# Side-chain edits to a nanobody against an Azospirillum nucleotidyltransferase domain protein

The target was a polymerase beta nucleotidyltransferase domain-containing protein from Azospirillum.

Target sequence: MDTAPQTRAAIAAFRQGAEAVFGSRLESILLFGSRSRDDYTDESDLDLAVILKDEPADPLEEADRVMDIAFVPTMEAGRIVQPFVWSARTLRTSQHPLIRTVREQGVPV

Starting nanobody, numbered sequentially along the chain: QVQLVESGGGLVQAGGSLRLSCAVSGRSLSNYFIGWFRQAPGKEREFVATIRWGGGETLYADSVKGRFTISRDTAKNMVFLQMNSLKIEDTALYYCAVLGTNKDYQATDPEFAYYWGQGTQVTVSS

Predicted complex (target, then binder):
Amino acid sequence: MDTAPQTRAAIAAFRQGAEAVFGSRLESILLFGSRSRDDYTDESDLDLAVILKDEPADPLEEADRVMDIAFVPTMEAGRIVQPFVWSARTLRTSQHPLIRTVREQGVPV
Amino acid sequence: QVQLVESGGGLVQAGGSLRLSCAVSGRSLSNYFIGWFRQAPGKEREFVATIRWGGGETLYADSVKGRFTISRDTAKNMVFLQMNSLKIEDTALYYCAVLGTNKDYQATDPEFAYYWGQGTQVTVSS
Repeated sequence: MDTAPQTRAAIAAFRQGAEAVFGSRLESILLFGSRSRDDYTDESDLDLAVILKDEPADPLEEADRVMDIAFVPTMEAGRIVQPFVWSARTLRTSQHPLIRTVREQGVPV
Repeated sequence: QVQLVESGGGLVQAGGSLRLSCAVSGRSLSNYFIGWFRQAPGKEREFVATIRWGGGETLYADSVKGRFTISRDTAKNMVFLQMNSLKIEDTALYYCAVLGTNKDYQATDPEFAYYWGQGTQVTVSS
């Protein structure tokens, strides 16, 4: 996992924003993609998945909210924070290759 | 609530052109990709072209590059697909869709579509 100070700062800021927005709905935040593995570059995106305990009534609104949360950390890291949001049920049950990768390889942050 | 209404499909001879339209209503989508997928009989729905609503970044399937052009008019809330040099293989039901914001994971994958239109038929004859 990427441990650079800028990466740690971006993750901490994203988590703080997610906690403020979602509160008790927040189950976890998972880092995935190249920075969860050792095949990243300084230019690689920071892929962060917000996992919610509940099934959102409007998935597009939750997507908007994580995009807003990602704005400040993106500026601080000097790299793009790419946010995603899924329910815990979707993370557990989806057969989509991306979500299976997150379920199997995602690192809690 | 987002609604997508496609129009402009029809019967056209191979080599001809059609312009599809998608009326978009309901909410701001500035960070999202919006675009077109198609489904031929007996085949799965496949990516054709998408455009990021606010910034205008475009993505195309290899099979349509150089022949199809996606555009949007944000003042009129419309997305367009100009289809030139049509081939029989382009025959399909064409769907407008709202995709996620991530161009690498979400902008071309129909499983990440949030909303679909009802589709408009394009039939290309020899």

All structures and effects on binding came from computation, not from experiment.

Trial 1. Changing binder phenylalanine 112 to alanine, in CDR3, was predicted to diminish binding. The ring had rested against target His96 and Leu98, and without it the complex could not be modelled with confidence. A methyl group was probably too small to cover this patch.

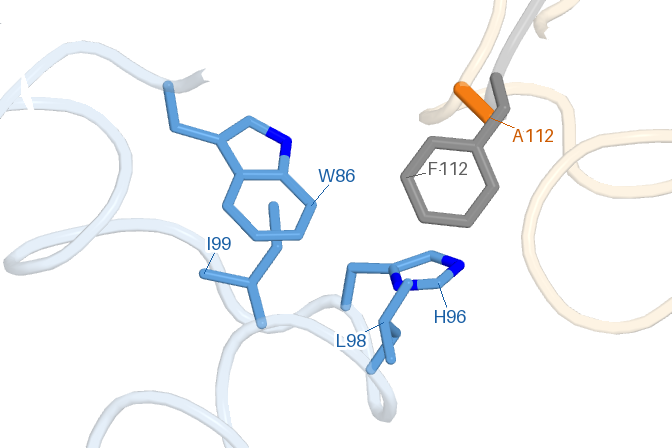
Phenylalanine 112 to alanine near target His96 and Leu98, with the old side chain gray, the new one orange and target residues blue. The close-ups each come from a single predicted structure, whose polar contacts are dashed; the text follows the consensus of the predictions, so the two can differ.

Trial 2. Lysine 103 to tyrosine with tyrosine 105 to aspartate, both in CDR3, gave a predicted loss. Binder Lys103 had made no consistent contact, whereas Tyr105 had touched target Phe32, Phe84 and Leu98 and hydrogen-bonded to Asp47. No reliable pose emerged. Aspartate would plausibly suit neither the hydrophobic residues nor the acidic one, although the edits were not separated.

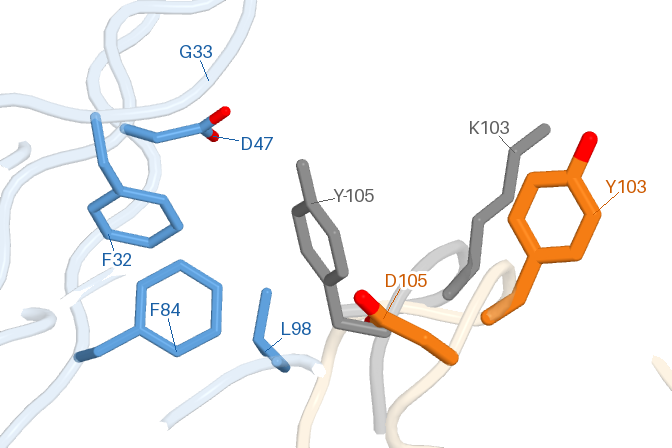
Tyrosine 105 to aspartate and lysine 103 to tyrosine, with target Phe32, Asp47, Phe84 and Leu98.

Trial 3. Glutamine 106 to leucine with phenylalanine 112 to methionine, both in CDR3, outperformed the baseline in silico. Leucine kept the contact with target Phe84, presenting a nonpolar side chain to its ring. The flexible methionine retained target His96 and Leu98 and also reached Ile99. Either edit could have improved the hydrophobic fit, and both entered the baseline.

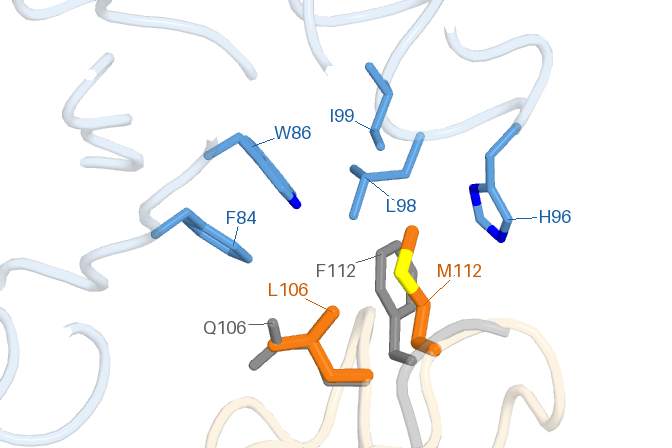
Phenylalanine 112 to methionine and glutamine 106 to leucine, with target Phe84, His96, Leu98 and Ile99.

Trial 4. Tyrosine 114 to phenylalanine, in CDR3, was disfavored by the calculation. The ring stayed on target Pro59 and Leu60 and added Ala63. Elsewhere, binder Val98 met target Leu60 and binder Tyr115 hydrogen-bonded to target Asp58, while binder Tyr105 left target Phe32. These contacts did not clearly explain the result.

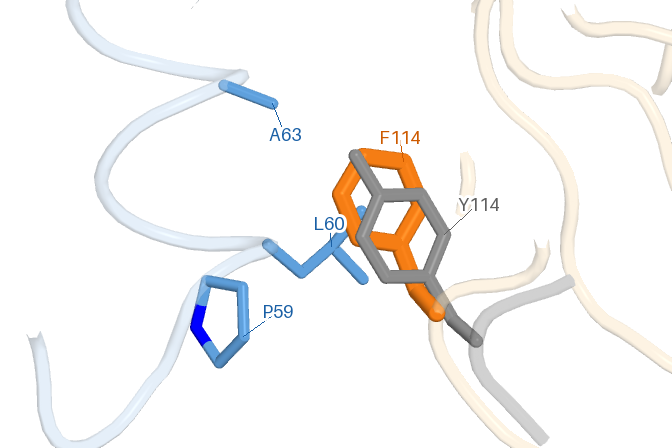
Tyrosine 114 to phenylalanine beside target Pro59, Leu60 and Ala63.

Trial 5. Aspartate 109 to arginine with tyrosine 115 to lysine, both in CDR3, produced a large predicted loss. Binder Asp109 had hydrogen-bonded to target His96, and Tyr115 had lain against target Leu60. The variant had no dependable pose. Reversing the charge beside the histidine or placing a charge beside the leucine could each have contributed.

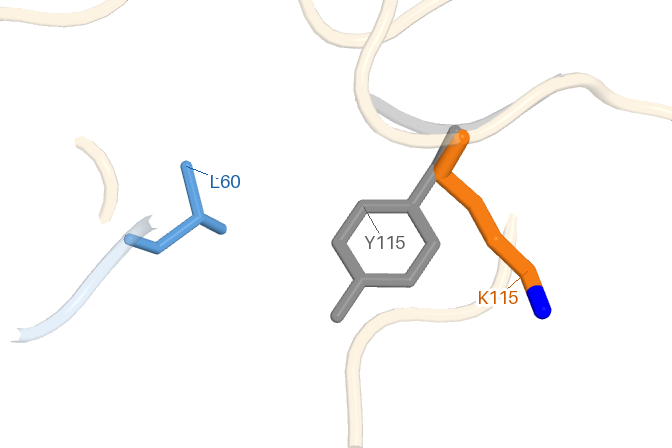
Tyrosine 115 to lysine near target Leu60, with the variant laid onto the earlier pose.

Trial 6. Threonine 101 to leucine, in CDR3, underperformed in silico. Both side chains touched target Met67. Binder Lys103 gained salt bridges to target Asp45 and Asp47, but binder Tyr105 lost target Phe32 and Asp47, and binder Tyr32 lost its hydrogen bond to the target Leu60 backbone. The bulkier leucine may have unsettled neighboring contacts.

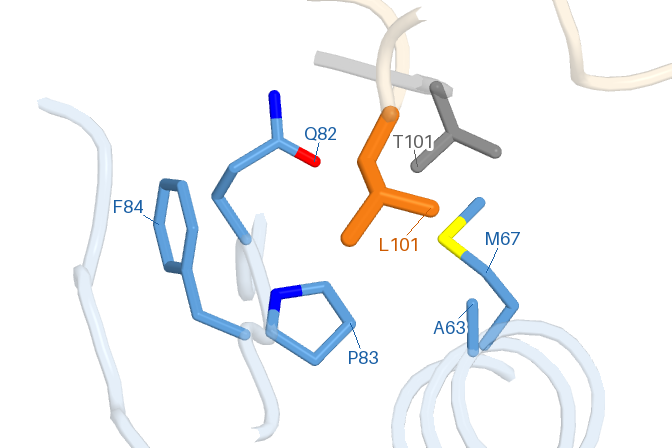
Threonine 101 to leucine among target Ala63, Met67, Gln82 and Phe84.

Trial 7. Tyrosine 105 to arginine with leucine 106 to isoleucine was strongly disfavored by the calculation. Isoleucine remained on target Phe84. Arginine formed a salt bridge with target Asp47 but gave up the tyrosine's packing against Phe32, Phe84 and Leu98, and binder Asn102 also left target Phe84. The charge pair apparently could not replace the ring, although the isoleucine may have shared responsibility.

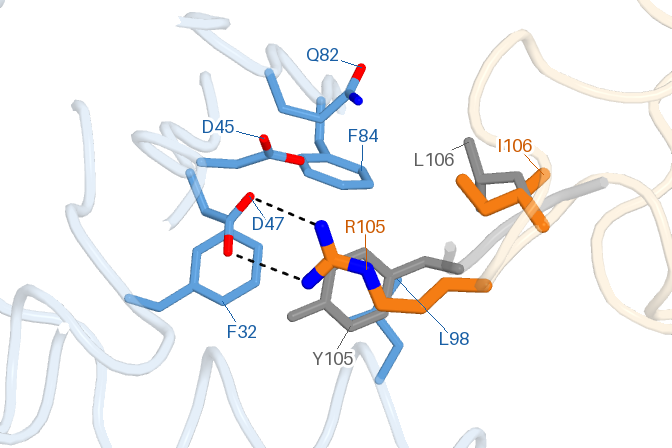
Tyrosine 105 to arginine and leucine 106 to isoleucine, with target Phe32, Asp47, Phe84 and Leu98.

Trial 8. Aspartate 109 to glutamate was predicted to diminish binding sharply. The nanobody could no longer be placed confidently, even though the charge was conserved. This suggested that the hydrogen bond to target His96, or the local shape of CDR3, depended on aspartate's shorter side chain.

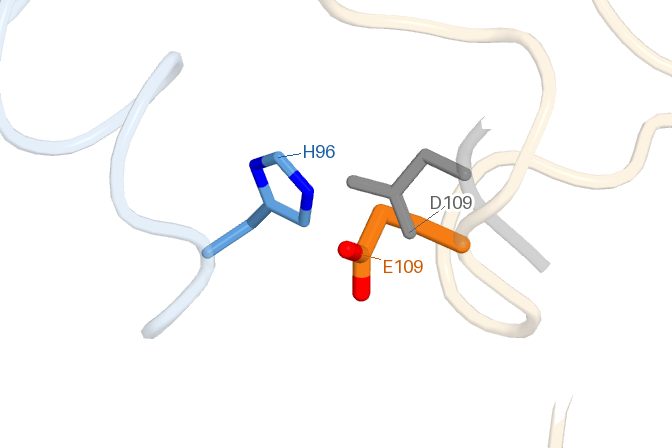
Aspartate 109 to glutamate beside target His96.

Trial 9. Tyrosine 32 to tryptophan in CDR1, with tyrosine 105 to phenylalanine, underperformed by a wide margin in silico. Binder Tyr32 had sat against target helix residues Leu60, Ala63 and Asp64, hydrogen-bonding to Asp64 and the Leu60 backbone. The pose shifted, leaving tryptophan on target Met67 and Phe105 only grazing target Pro97. Binder Arg27 lost target Leu60, and binder Asn102 lost its hydrogen bond to target Gln82. Tryptophan may have been too large for the helix site, but neither edit was tested alone.

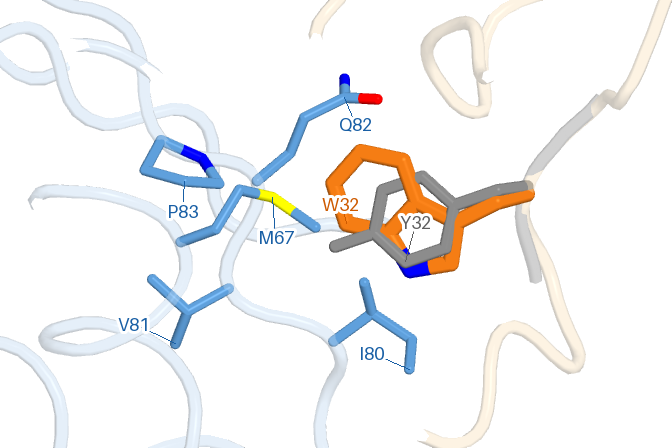
Tyrosine 32 to tryptophan near target Met67 and Gln82, with the old binder laid onto the new pose.

Trial 10. A large predicted loss followed asparagine 102 to leucine, in CDR3, combined with tyrosine 114 to phenylalanine. Binder Asn102 had touched target Phe84 and made a hydrogen bond to Gln82 that leucine's side chain cannot form. The pose became uncertain. Phe114 alone had cost less in trial 4, so removing the amide probably added to the penalty.

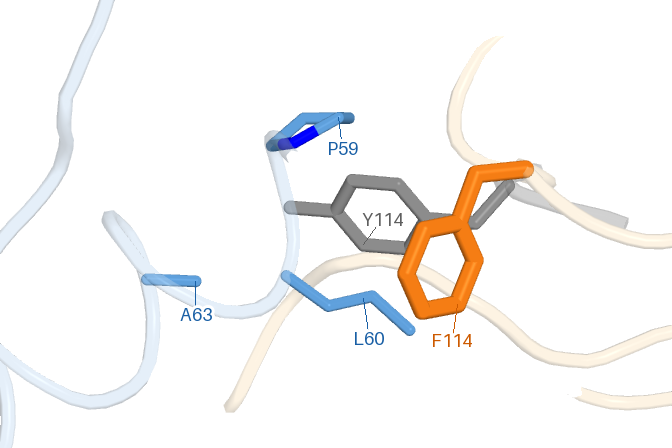
Tyrosine 114 to phenylalanine near target Pro59, Leu60 and Ala63, with the variant laid onto the earlier pose.

Trial 11. The calculation strongly disfavored methionine 112 to serine with tyrosine 114 to methionine. Binder Met112 had covered target His96, Leu98 and Ile99, and Tyr114 had covered target Pro59 and Leu60. No trustworthy pose remained. Serine, like alanine earlier, was probably too small, though losing the ring at 114 may also have mattered.

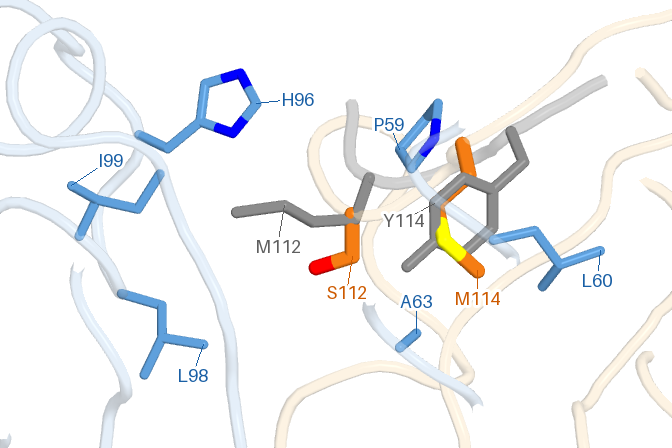
Tyrosine 114 to methionine and methionine 112 to serine, with target Pro59, Leu60, His96, Leu98 and Ile99.

Trial 12. Aspartate 109 to leucine with tyrosine 114 to arginine was predicted to diminish binding greatly. The pair removed the hydrogen-bond partner of target His96 and put a charge where a ring had met target Pro59 and Leu60. Without a reliable pose, the two effects could not be distinguished.

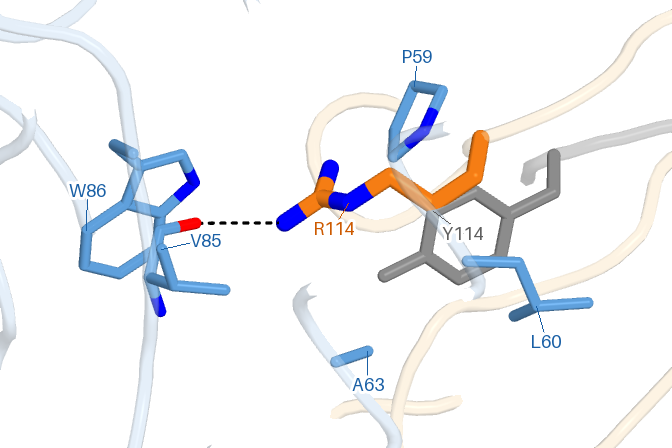
Tyrosine 114 to arginine near target Pro59, Leu60 and Ala63.

Trial 13. Tyrosine 32 to phenylalanine was predicted to boost binding greatly. The ring kept its place against target Leu60, Ala63 and Asp64 but made none of the tyrosine's hydrogen bonds. Binder Asn31 now hydrogen-bonded to target Asp64, and binder Arg27, already paired with Asp64, gained a salt bridge to target Glu61. Binder Tyr105 lost its hydrogen bond to target Asp47. Removing the hydroxyl may have let CDR1 settle more comfortably on the acidic helix. The edit joined the baseline.

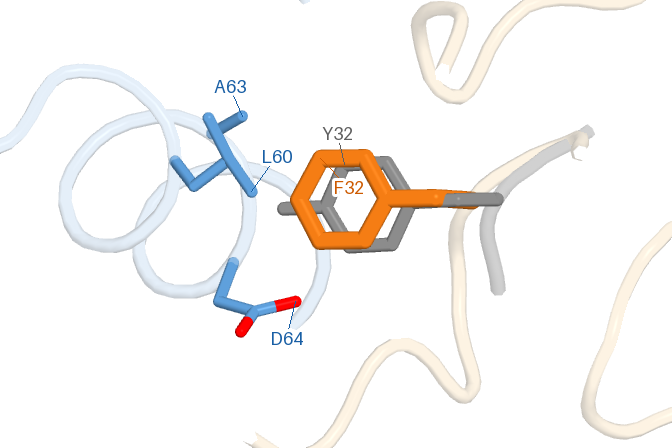
Tyrosine 32 to phenylalanine against target Leu60, Ala63 and Asp64.

Trial 14. Asparagine 31 to aspartate with phenylalanine 32 to tyrosine gave a large predicted loss. Binder Asp31 kept the contact with target Met67 but lost the hydrogen bond to Asp64, a like-charged neighbor. Tyrosine again hydrogen-bonded to target Asp64, while binder Arg27 lost its salt bridge to target Glu61. The reversal of trial 13 could account for much of the loss, leaving the aspartate's share uncertain.

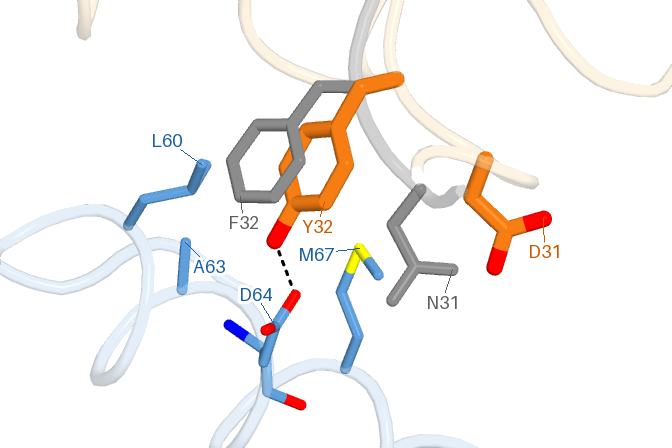
Phenylalanine 32 to tyrosine and asparagine 31 to aspartate, with target Leu60, Ala63, Asp64 and Met67.

Trial 15. Tyrosine 105 to histidine left predicted binding essentially unchanged. The smaller ring retained target Phe84 and Leu98 but no longer reached target Phe32, suggesting that this last contact was dispensable. The baseline kept tyrosine.

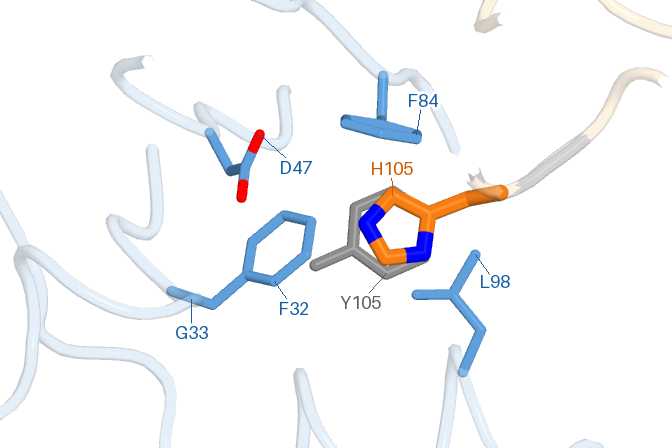
Tyrosine 105 to histidine among target Phe32, Phe84 and Leu98.

Trial 16. Arginine 27 to histidine in CDR1, with aspartate 109 to glutamine, fell far short of the baseline in silico. Binder Arg27 had lain on target Leu60 and formed salt bridges to Glu61 and Asp64, a role poorly suited to a shorter, mostly neutral histidine. The pose was unresolved, as with every replacement of Asp109, so the histidine's own cost remained unknown.

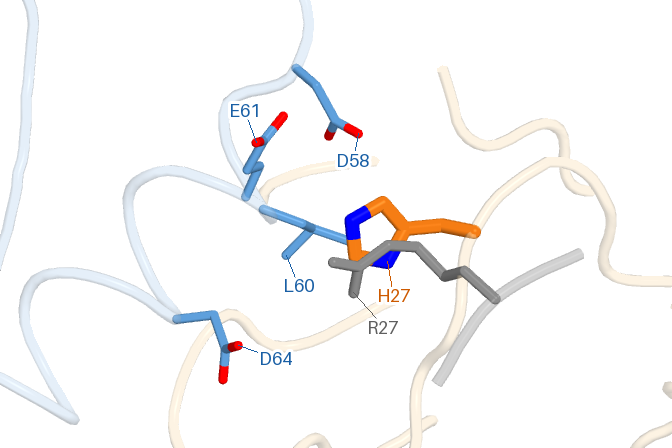
Arginine 27 to histidine near target Leu60, Glu61 and Asp64.

Trial 17. Tyrosine 114 to tryptophan was disfavored by the calculation. The larger ring still touched target Pro59 and Leu60, but binder Met112 lost a contact it had acquired with target Trp86. Since phenylalanine had also fared worse, both tyrosine's size and its hydroxyl may have mattered.

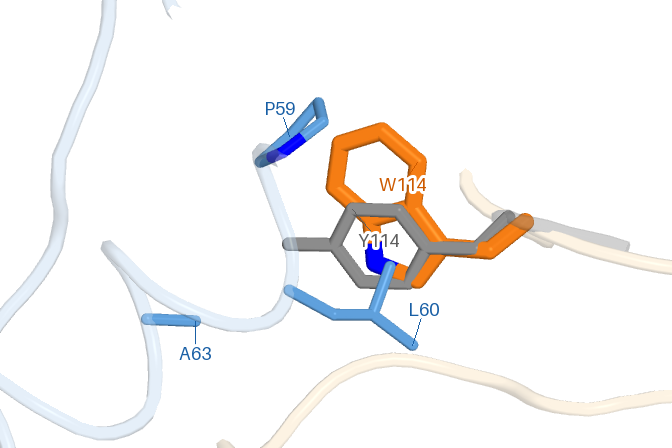
Tyrosine 114 to tryptophan beside target Pro59, Leu60 and Ala63.

Trial 18. Threonine 101 to serine with tyrosine 115 to asparagine resulted in a large predicted loss. Serine traded packing on target Met67 for a hydrogen bond to Gln82. Asparagine only brushed target Leu60, although binder Val2 gained contact there. Reduced nonpolar coverage at either site was a plausible cause.

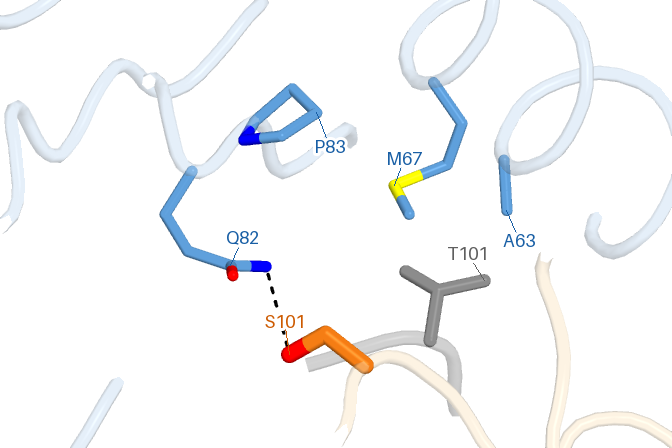
Threonine 101 to serine among target Ala63, Met67, Gln82 and Pro83.

The best design was that of trial 13, carrying tyrosine 32 to phenylalanine, glutamine 106 to leucine and phenylalanine 112 to methionine. It far outperformed the starting nanobody in silico, and its interface was modelled with confidence.

Final sequence: QVQLVESGGGLVQAGGSLRLSCAVSGRSLSNFFIGWFRQAPGKEREFVATIRWGGGETLYADSVKGRFTISRDTAKNMVFLQMNSLKIEDTALYYCAVLGTNKDYLATDPEMAYYWGQGTQVTVSS

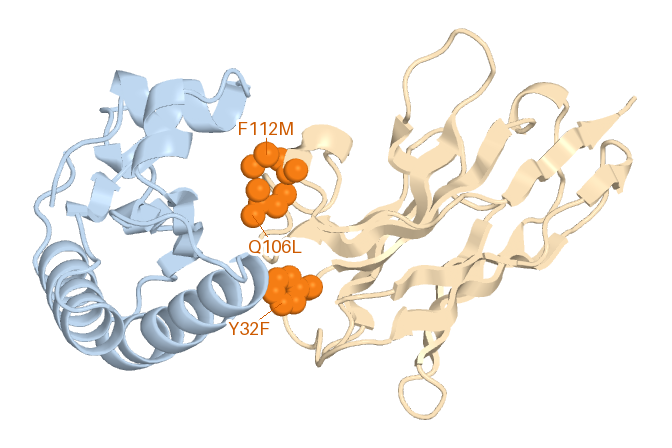
The final complex, with the target pale blue, the binder pale orange and side chains that differ from the start as orange spheres.

Along the target helix from Pro59 to Met67, the predictions favored phenylalanine at binder position 32, without tyrosine's hydroxyl. Beside it, Arg27 and Asn31 served the target's acidic Glu61 and Asp64. Tyrosines at binder positions 114 and 115 covered target Leu60, and the compact Thr101 met target Met67.

Around target Phe84 and Leu98, the predictions favored a tyrosine or histidine ring at binder position 105, with leucine at 106 and Asn102 hydrogen-bonded to target Gln82. Near target Trp86 and His96, they favored a sizeable nonpolar side chain such as methionine at binder position 112, together with aspartate at 109, where even glutamate was disfavored.

The predictions argued against replacing Asp109 or Tyr114, shrinking residue 112 and enlarging residue 101. On the weaker evidence of paired edits, they also argued against tryptophan at 32 and charged side chains at 105 or 115. New salt bridges or hydrogen bonds did not yield a predicted gain when established packing was lost alongside them.